# Minibinder design against endoribonuclease YbeY

Target, endoribonuclease YbeY: MINVEIIRNYNKWREHRKINKGLIKKITQNVLVRFDNFSKIKQFELSILLTNTAEILTLNQQFRSIEKATNVLSFPNNELNWHNLYSKLEFLYYSDYMHLGDIAFCYEVIYNESCEQQKTFENHFIHMLIHSILHLIGFDHQNDTDANIMESLEIEILSYFGIPSPY

Starting minibinder: MNILIYLRMTMRQRGLPVPPMRELRDEVARQVDSVFEAARGGDSLTFTFNLDGRIRSVSVPTALVTKEEVEASLDAFE

Co-folded model of the target and the binder:
């Protein structure tokens, strides 16, 4: 069971009715079930902030010392390592409940990127959501090997939802 | 600025337990009037939480949000 809390701090997001709790739960579930490490956890929490450039800049400045707007900010609640998840060396024996973390999405940056890349806003959002969930569970792309693994997984998940590879 | 997201980030940065979002929302709602009254003339808004059985104070700058913005954040929940 995945409990998704959505905070809509920018009204433009309301124009996209497909972007709702049901969609985010379905995508998050598809990501998590790929890893047996999460099989004993009965409930997850994920918090979603649907916001704008001004709020993203403030969060980036305050918590990352970065003076740039970005498409998405991911704040993991756990210190997870994708290598252990992928190799099945780590077994998560937390309580029945796990906080994944918080993800903040910048409407304007996502919108502009979707136009530049000739994608629907919704398909680009879904890619960013998958990308962010992978970060929350310990994936990164600091080198070419890690980036290829993360991108291959993103392509596979997107294909499940009928979305063409973004790469 | 959404106070709930900011408080959760502040808790994580300090290595504190982070409560479920609805519990955080409800506790902030209980404290908002007293926190803003206590912060008159100061530079910090200080909220108090019971985190894993321990009473913890979490502060954010007064310049971050107005009382009206905090109240709006509490009402923006879906």

Nothing here was measured; all structures and effects on binding are computed predictions.

## The charged contacts and the chain ends

The first candidate carried R12Y/R22N. Binder R12 had hydrogen-bonded to target N77 and formed a salt bridge with D102, while binder R22 had paired with target E5, close to the like charge of K21. The replacements seemed to leave predicted affinity intact, and the starting design was kept. Y12 lay against target P76 and N77, and N22 found no lasting partner. Apparently neither salt bridge was essential.

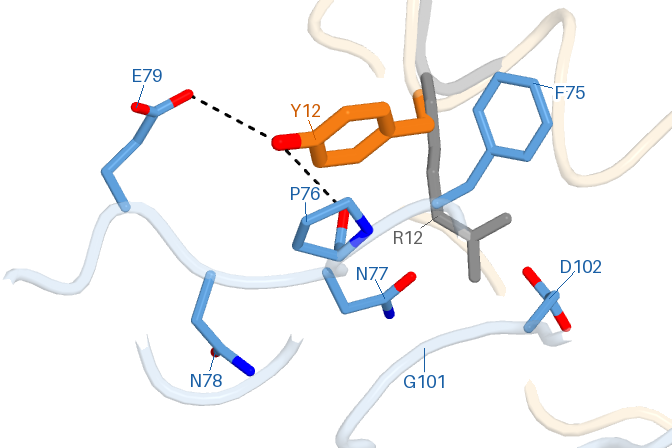
R12Y near target P76, N77 and D102, with the old side chain gray, the new one orange and target residues blue. Dashes in these pictures mark polar contacts in a single prediction; some don't hold up in repeat predictions, and the text doesn't count them.

Next came M1V/R22L/F77T. Binder M1 had rested on target E55, T58 and L59, R22 had paired with E5, and F77 had covered E5 and I7. After these replacements, computed affinity was about the same, and none was adopted. V1 kept target T58, L22 touched E5, and T77 kept I7, suggesting that all three positions could accept smaller side chains.

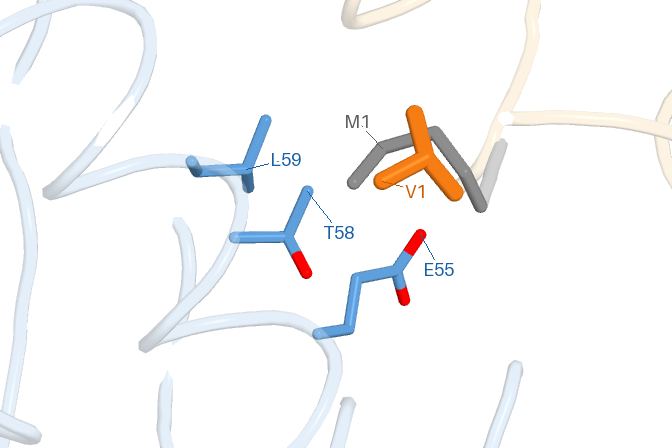
M1V beside target E55, T58 and L59.

In Q13N/P20F, binder Q13 had leaned on target F63, and loop residue P20 had only grazed target E45 and Y97. Set against the starting design, this variant was predicted to bind less well. F20 did settle against target E45 and Y97, but the shorter N13 hardly reached F63. Binder R8 also lost its salt bridge to target E45, and binder F77 left target I7. The added ring evidently did not ensure a better overall fit.

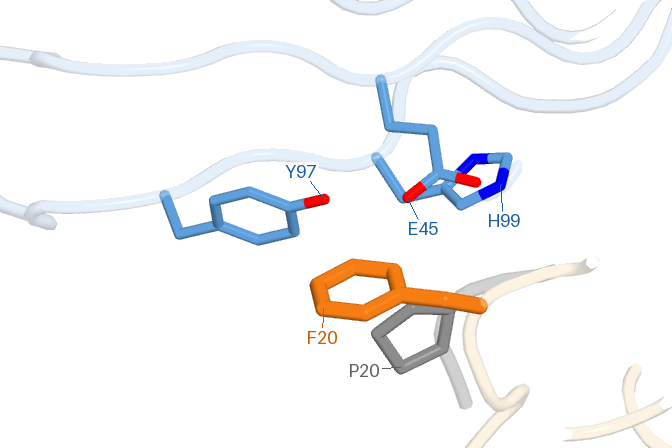
P20F with target E45, Y97 and H99.

## The nonpolar surfaces around target F63 and I7

M9K/F77Y changed two nonpolar contacts: binder M9 on target F63 and F75, and binder F77 on target E5 and I7. The pair destabilized the modelled complex, and no reliable binding arrangement emerged. Placing a charged lysine against two aromatic rings could carry a cost for shedding water, although the tyrosine may also have contributed.

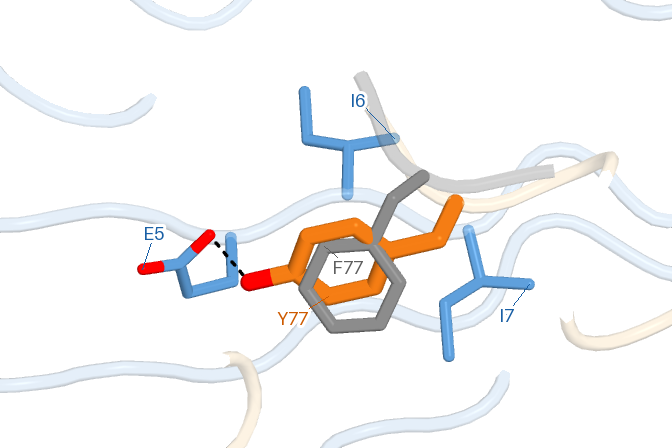
F77Y beside target E5, I6 and I7.

Another candidate combined Y6W/R8W/P19K. Binder Y6 had touched target Q62 and F63, hydrogen-bonding to Q62. Binder R8 had formed salt bridges with target E45 and D102, and P19 had brushed H99. If tested, this candidate would be expected to fall far behind the starting design. Its position on the target was uncertain. Two bulky tryptophans may have crowded the first helix's binding face, while one also removed a charge suited to the acidic residues opposite.

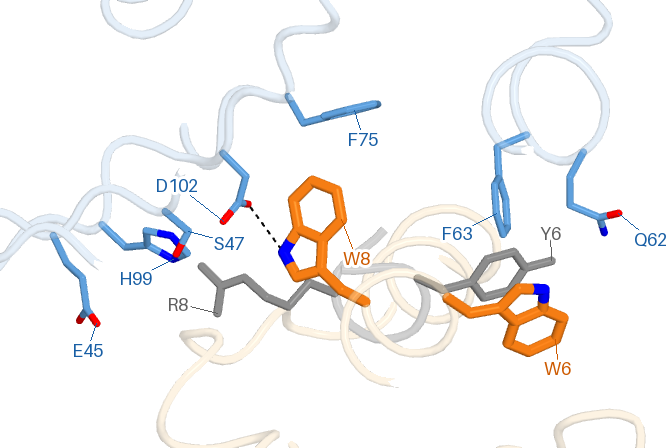
R8W and Y6W among target E45, Q62, F63 and D102.

M1N/N2Y/P20D altered the binder's N-terminus and a loop. M1 had lain on target E55, T58 and L59, N2 had touched I7 and made a backbone hydrogen bond to E55, and P20 had sat just within reach of E45 and Y97. The combination seemed to diminish predicted affinity and gave no dependable pose. Possible causes included lost nonpolar surface at position 1, extra bulk at position 2, and repulsion between the new aspartate and target E45.

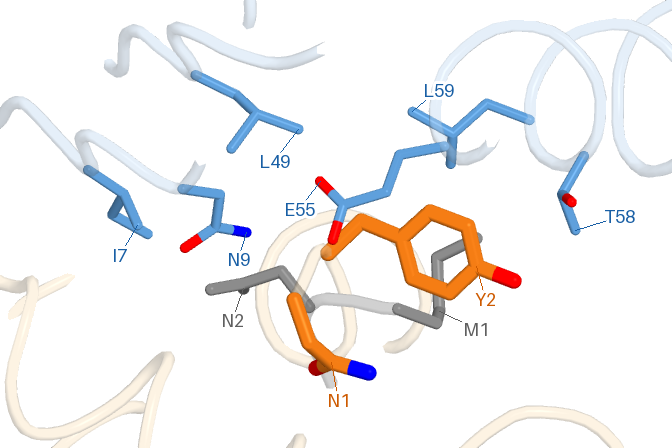
N2Y and M1N near target I7, E55, T58 and L59.

N2L/A76P again replaced binder N2, the neighbor of target I7 and E55, together with binder A76, which had skimmed target residues I6 to N9. Afterward, computed affinity was lower, and the binder could not be placed with confidence. Leucine has no polar side-chain group to offer the target, and proline may have distorted the end of the binder's third helix. Either could have been responsible.

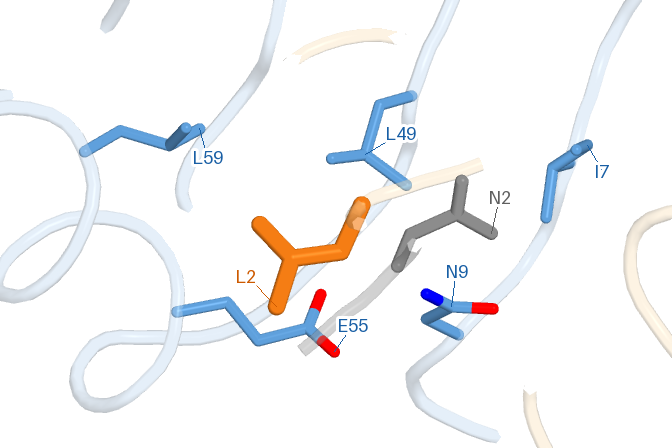
N2L among target I7, L49 and E55.

The next candidate was I5E/M21K/A76F. Binder I5 had nestled against target L49, L59 and D102. Binder M21 had touched target E5 and made a backbone hydrogen bond to E45, while A76 had made only light contact. Compared with the starting design, its predicted binding was far inferior, with no trustworthy pose. A glutamate between two leucines and beside an aspartate was a plausible liability, but the lysine and the large phenylalanine could not be excluded.

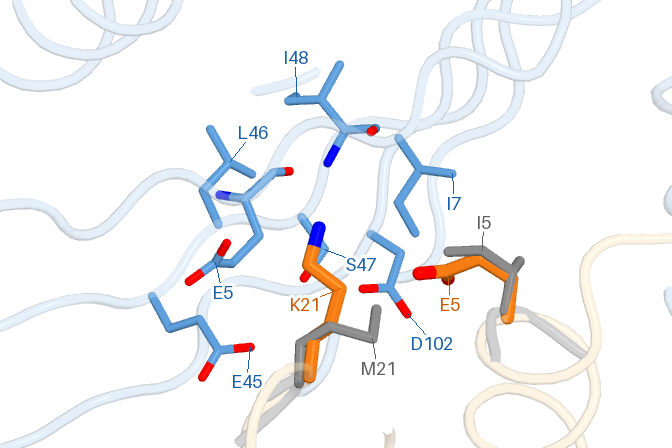
I5E and M21K, laid onto the earlier design's pose, near target E5, I7, E45 and D102.

## The acidic patch around target D102

R8D/A76V/E78H changed binder R8, the partner of target E45 and D102, and the lightly engaged A76. It also replaced binder E78, which had formed a salt bridge with the target's own R8 and a backbone hydrogen bond to K21. The replacements made the modelled complex less stable. D8 now put a negative charge near target D102, H78 scarcely touched target R8, and V76 just brushed target R14. Binder N2, I5 and Y6 each lost a contact, though others formed elsewhere. Trading charge attraction for repulsion probably contributed.

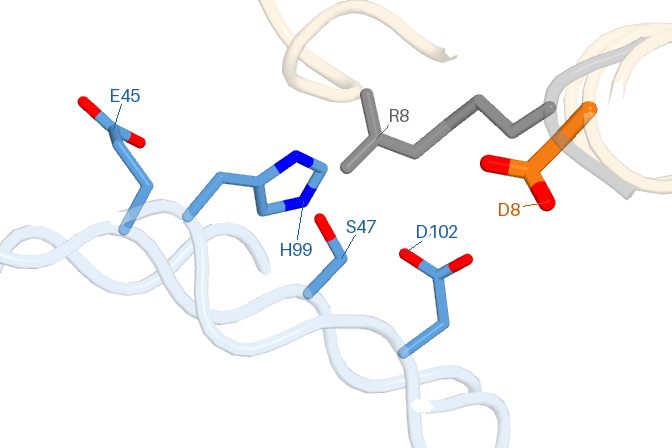
R8D facing target E45, S47, H99 and D102.

R8P/R12S/F77N replaced both binder arginines that had paired with target D102, along with the phenylalanine on target E5 and I7. In a test, this candidate would be expected to trail the starting design by a wide margin. No convincing pose was found. Proline could have disrupted the first helix, and serine offered little surface in place of R12. Unlike the earlier R12Y candidate, this one left no positive charge at either position facing target D102.

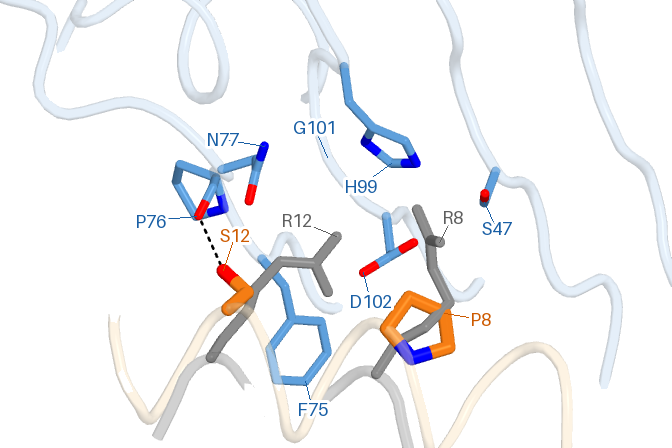
R12S and R8P near target P76, N77, H99 and D102.

## The first helix along target F63, F75 and N77

In Y6F/L64Q, binder Y6 had rested on target Q62 and F63 with a hydrogen bond to Q62, and binder L64 had barely reached T58. The pair seemed to reduce predicted affinity. F6 kept both packing contacts but lacked the hydroxyl for the hydrogen bond, and Q64 only grazed target T58 and Q62. Binder M1 and R8 lost their contacts with target E55 and E45, respectively. These modest changes did not single out a cause.

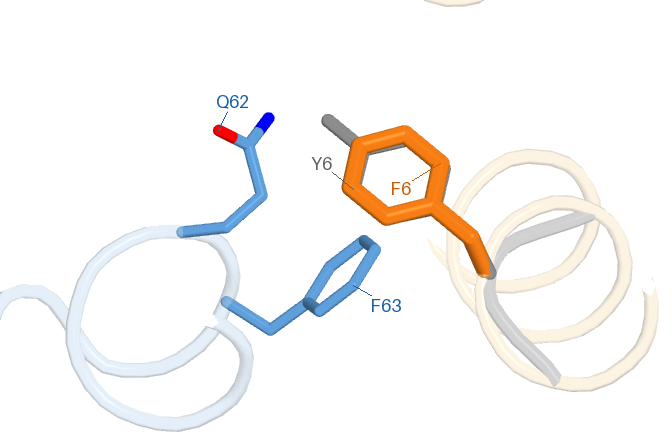
Y6F against target Q62 and F63.

M9L/Q13E/T62A followed. Binder M9 had lain against target F63 and F75, Q13 had touched F63, and T62 had had no consistent target contact. With these replacements, computed affinity was higher, and all three were carried forward in the best design so far. L9 kept both aromatic partners, E13 lightly touched target Q62 and F63, and A62 stayed clear of the target. The contacts did not explain the gain. The salt bridge from binder R8 to target E45 disappeared again, so it was apparently dispensable.

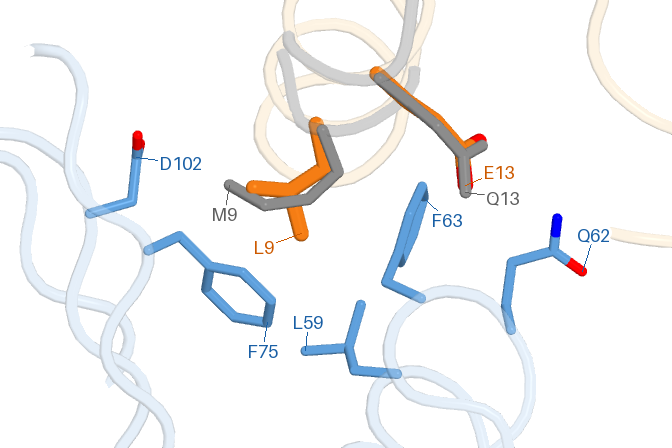
M9L and Q13E near target Q62, F63 and F75.

Y6Q/L9M/E13D was built on that design, in which binder Y6 had packed against target Q62 and F63, L9 against F63 and F75, and E13 loosely against Q62 and F63. Set against the best design so far, it was predicted to bind far more weakly. Q6 hydrogen-bonded to target Q62 and touched F63, M9 touched F63, F75 and D102, and D13 barely reached F63. Binder R12 lost its packing on target N77. A hydrogen bond may have been a poor substitute for the tyrosine ring, and shortening residue 13, as in the earlier Q13N candidate, may also have hurt.

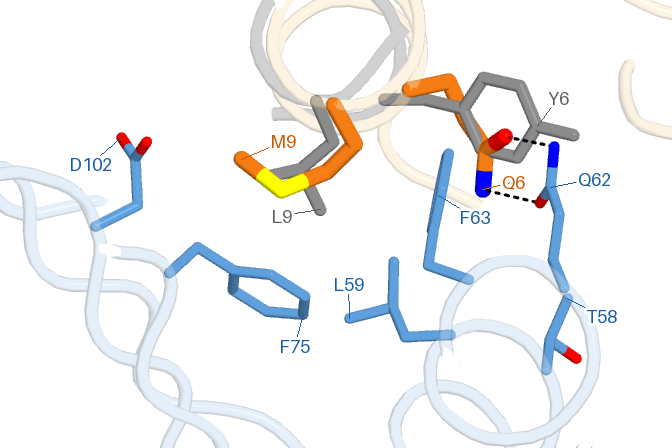
L9M and Y6Q with target Q62, F63, F75 and D102.

L9M/R12F came from the same parent. Binder L9 had contacted target F63 and F75. Binder R12 had rested on target P76 and N77, hydrogen-bonded to N77 and the backbone of F75 and P76, and paired with D102. The replacements greatly stabilized the modelled complex, and this candidate became the best design so far. M9 kept the same partners, while F12 lay against target N77 and N78. Binder M1 and N2 gained hydrogen bonds to target T58 and E55, respectively, although some packing nearby was lost.

A flat ring may have suited this target loop at a lower cost in shedding water than arginine. Still, tyrosine had brought no gain in the first candidate, and F12 was never tried alone, so the credit belonged to the pair.

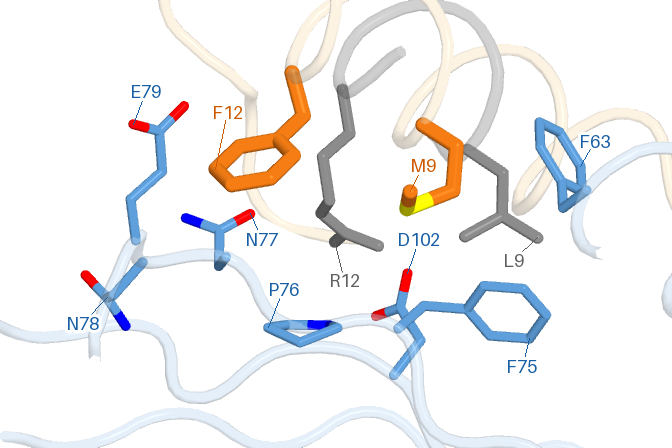
R12F and L9M near target F63, F75, N77 and N78.

M1T/F12N/R22W was made from this new design. Binder M1 had touched target T58, L59 and Q62, with a backbone hydrogen bond to T58. F12 had covered target N77 and N78, and R22 had paired with E5. If tested, this candidate would be expected to land far behind the best design so far. T1 only brushed target N9 and E55, N12 hydrogen-bonded to the backbone of P76, and W22 had no stable contact. Binder N2 lost its hydrogen bond to target E55. Positions 1 and 22 had tolerated other replacements, which made the loss of the ring at position 12 a likely, though unproven, contributor.

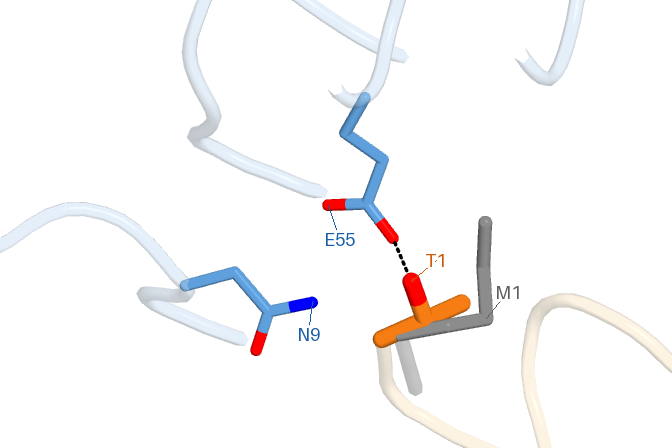
M1T near target N9 and E55, with the old binder laid onto the new pose.

## The interface as a whole

The best design overall was the L9M/R12F candidate: MNILIYLRMTMFERGLPVPPMRELRDEVARQVDSVFEAARGGDSLTFTFNLDGRIRSVSVPAALVTKEEVEASLDAFE

With methionine restored at position 9, it differed from the start by R12F/Q13E/T62A. It was predicted to bind far better than the starting design, with a confidently modelled interface.

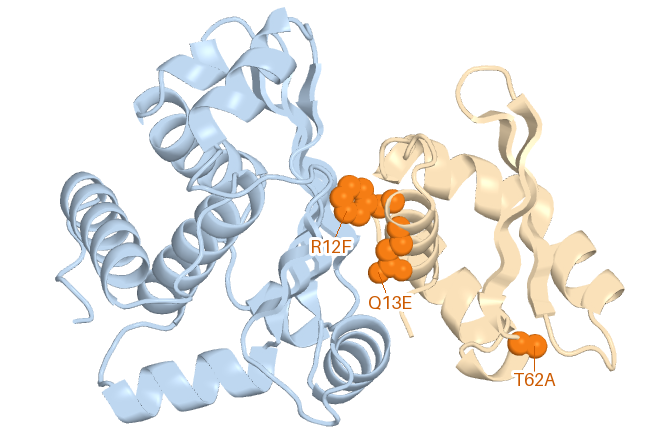
The whole final complex, with the target pale blue, the binder pale orange and side chains that differ from the start as orange spheres.

Because replacements always came in groups, the preferences at single positions remained inferences. The predictions favored a largely nonpolar face on the binder's first helix: I5 against target L49, L59 and F75, tyrosine at position 6 against Q62 and F63, methionine or leucine at 9 against F63 and F75, and phenylalanine at 12 against N77 and N78. They also favored keeping binder R8 opposite target D102, N2 near target E55, and E78 paired with target R8. A small A76 suited the edge of the target's strand, where it and E78 made backbone hydrogen bonds to target R8 and I6. Binder positions 1, 22 and 77 tolerated some smaller side chains.

The predictions argued against charges at binder positions 5 and 9, an acid at 8 facing target D102, small polar residues at 12, shorter side chains at 13, and prolines in the contacting helices.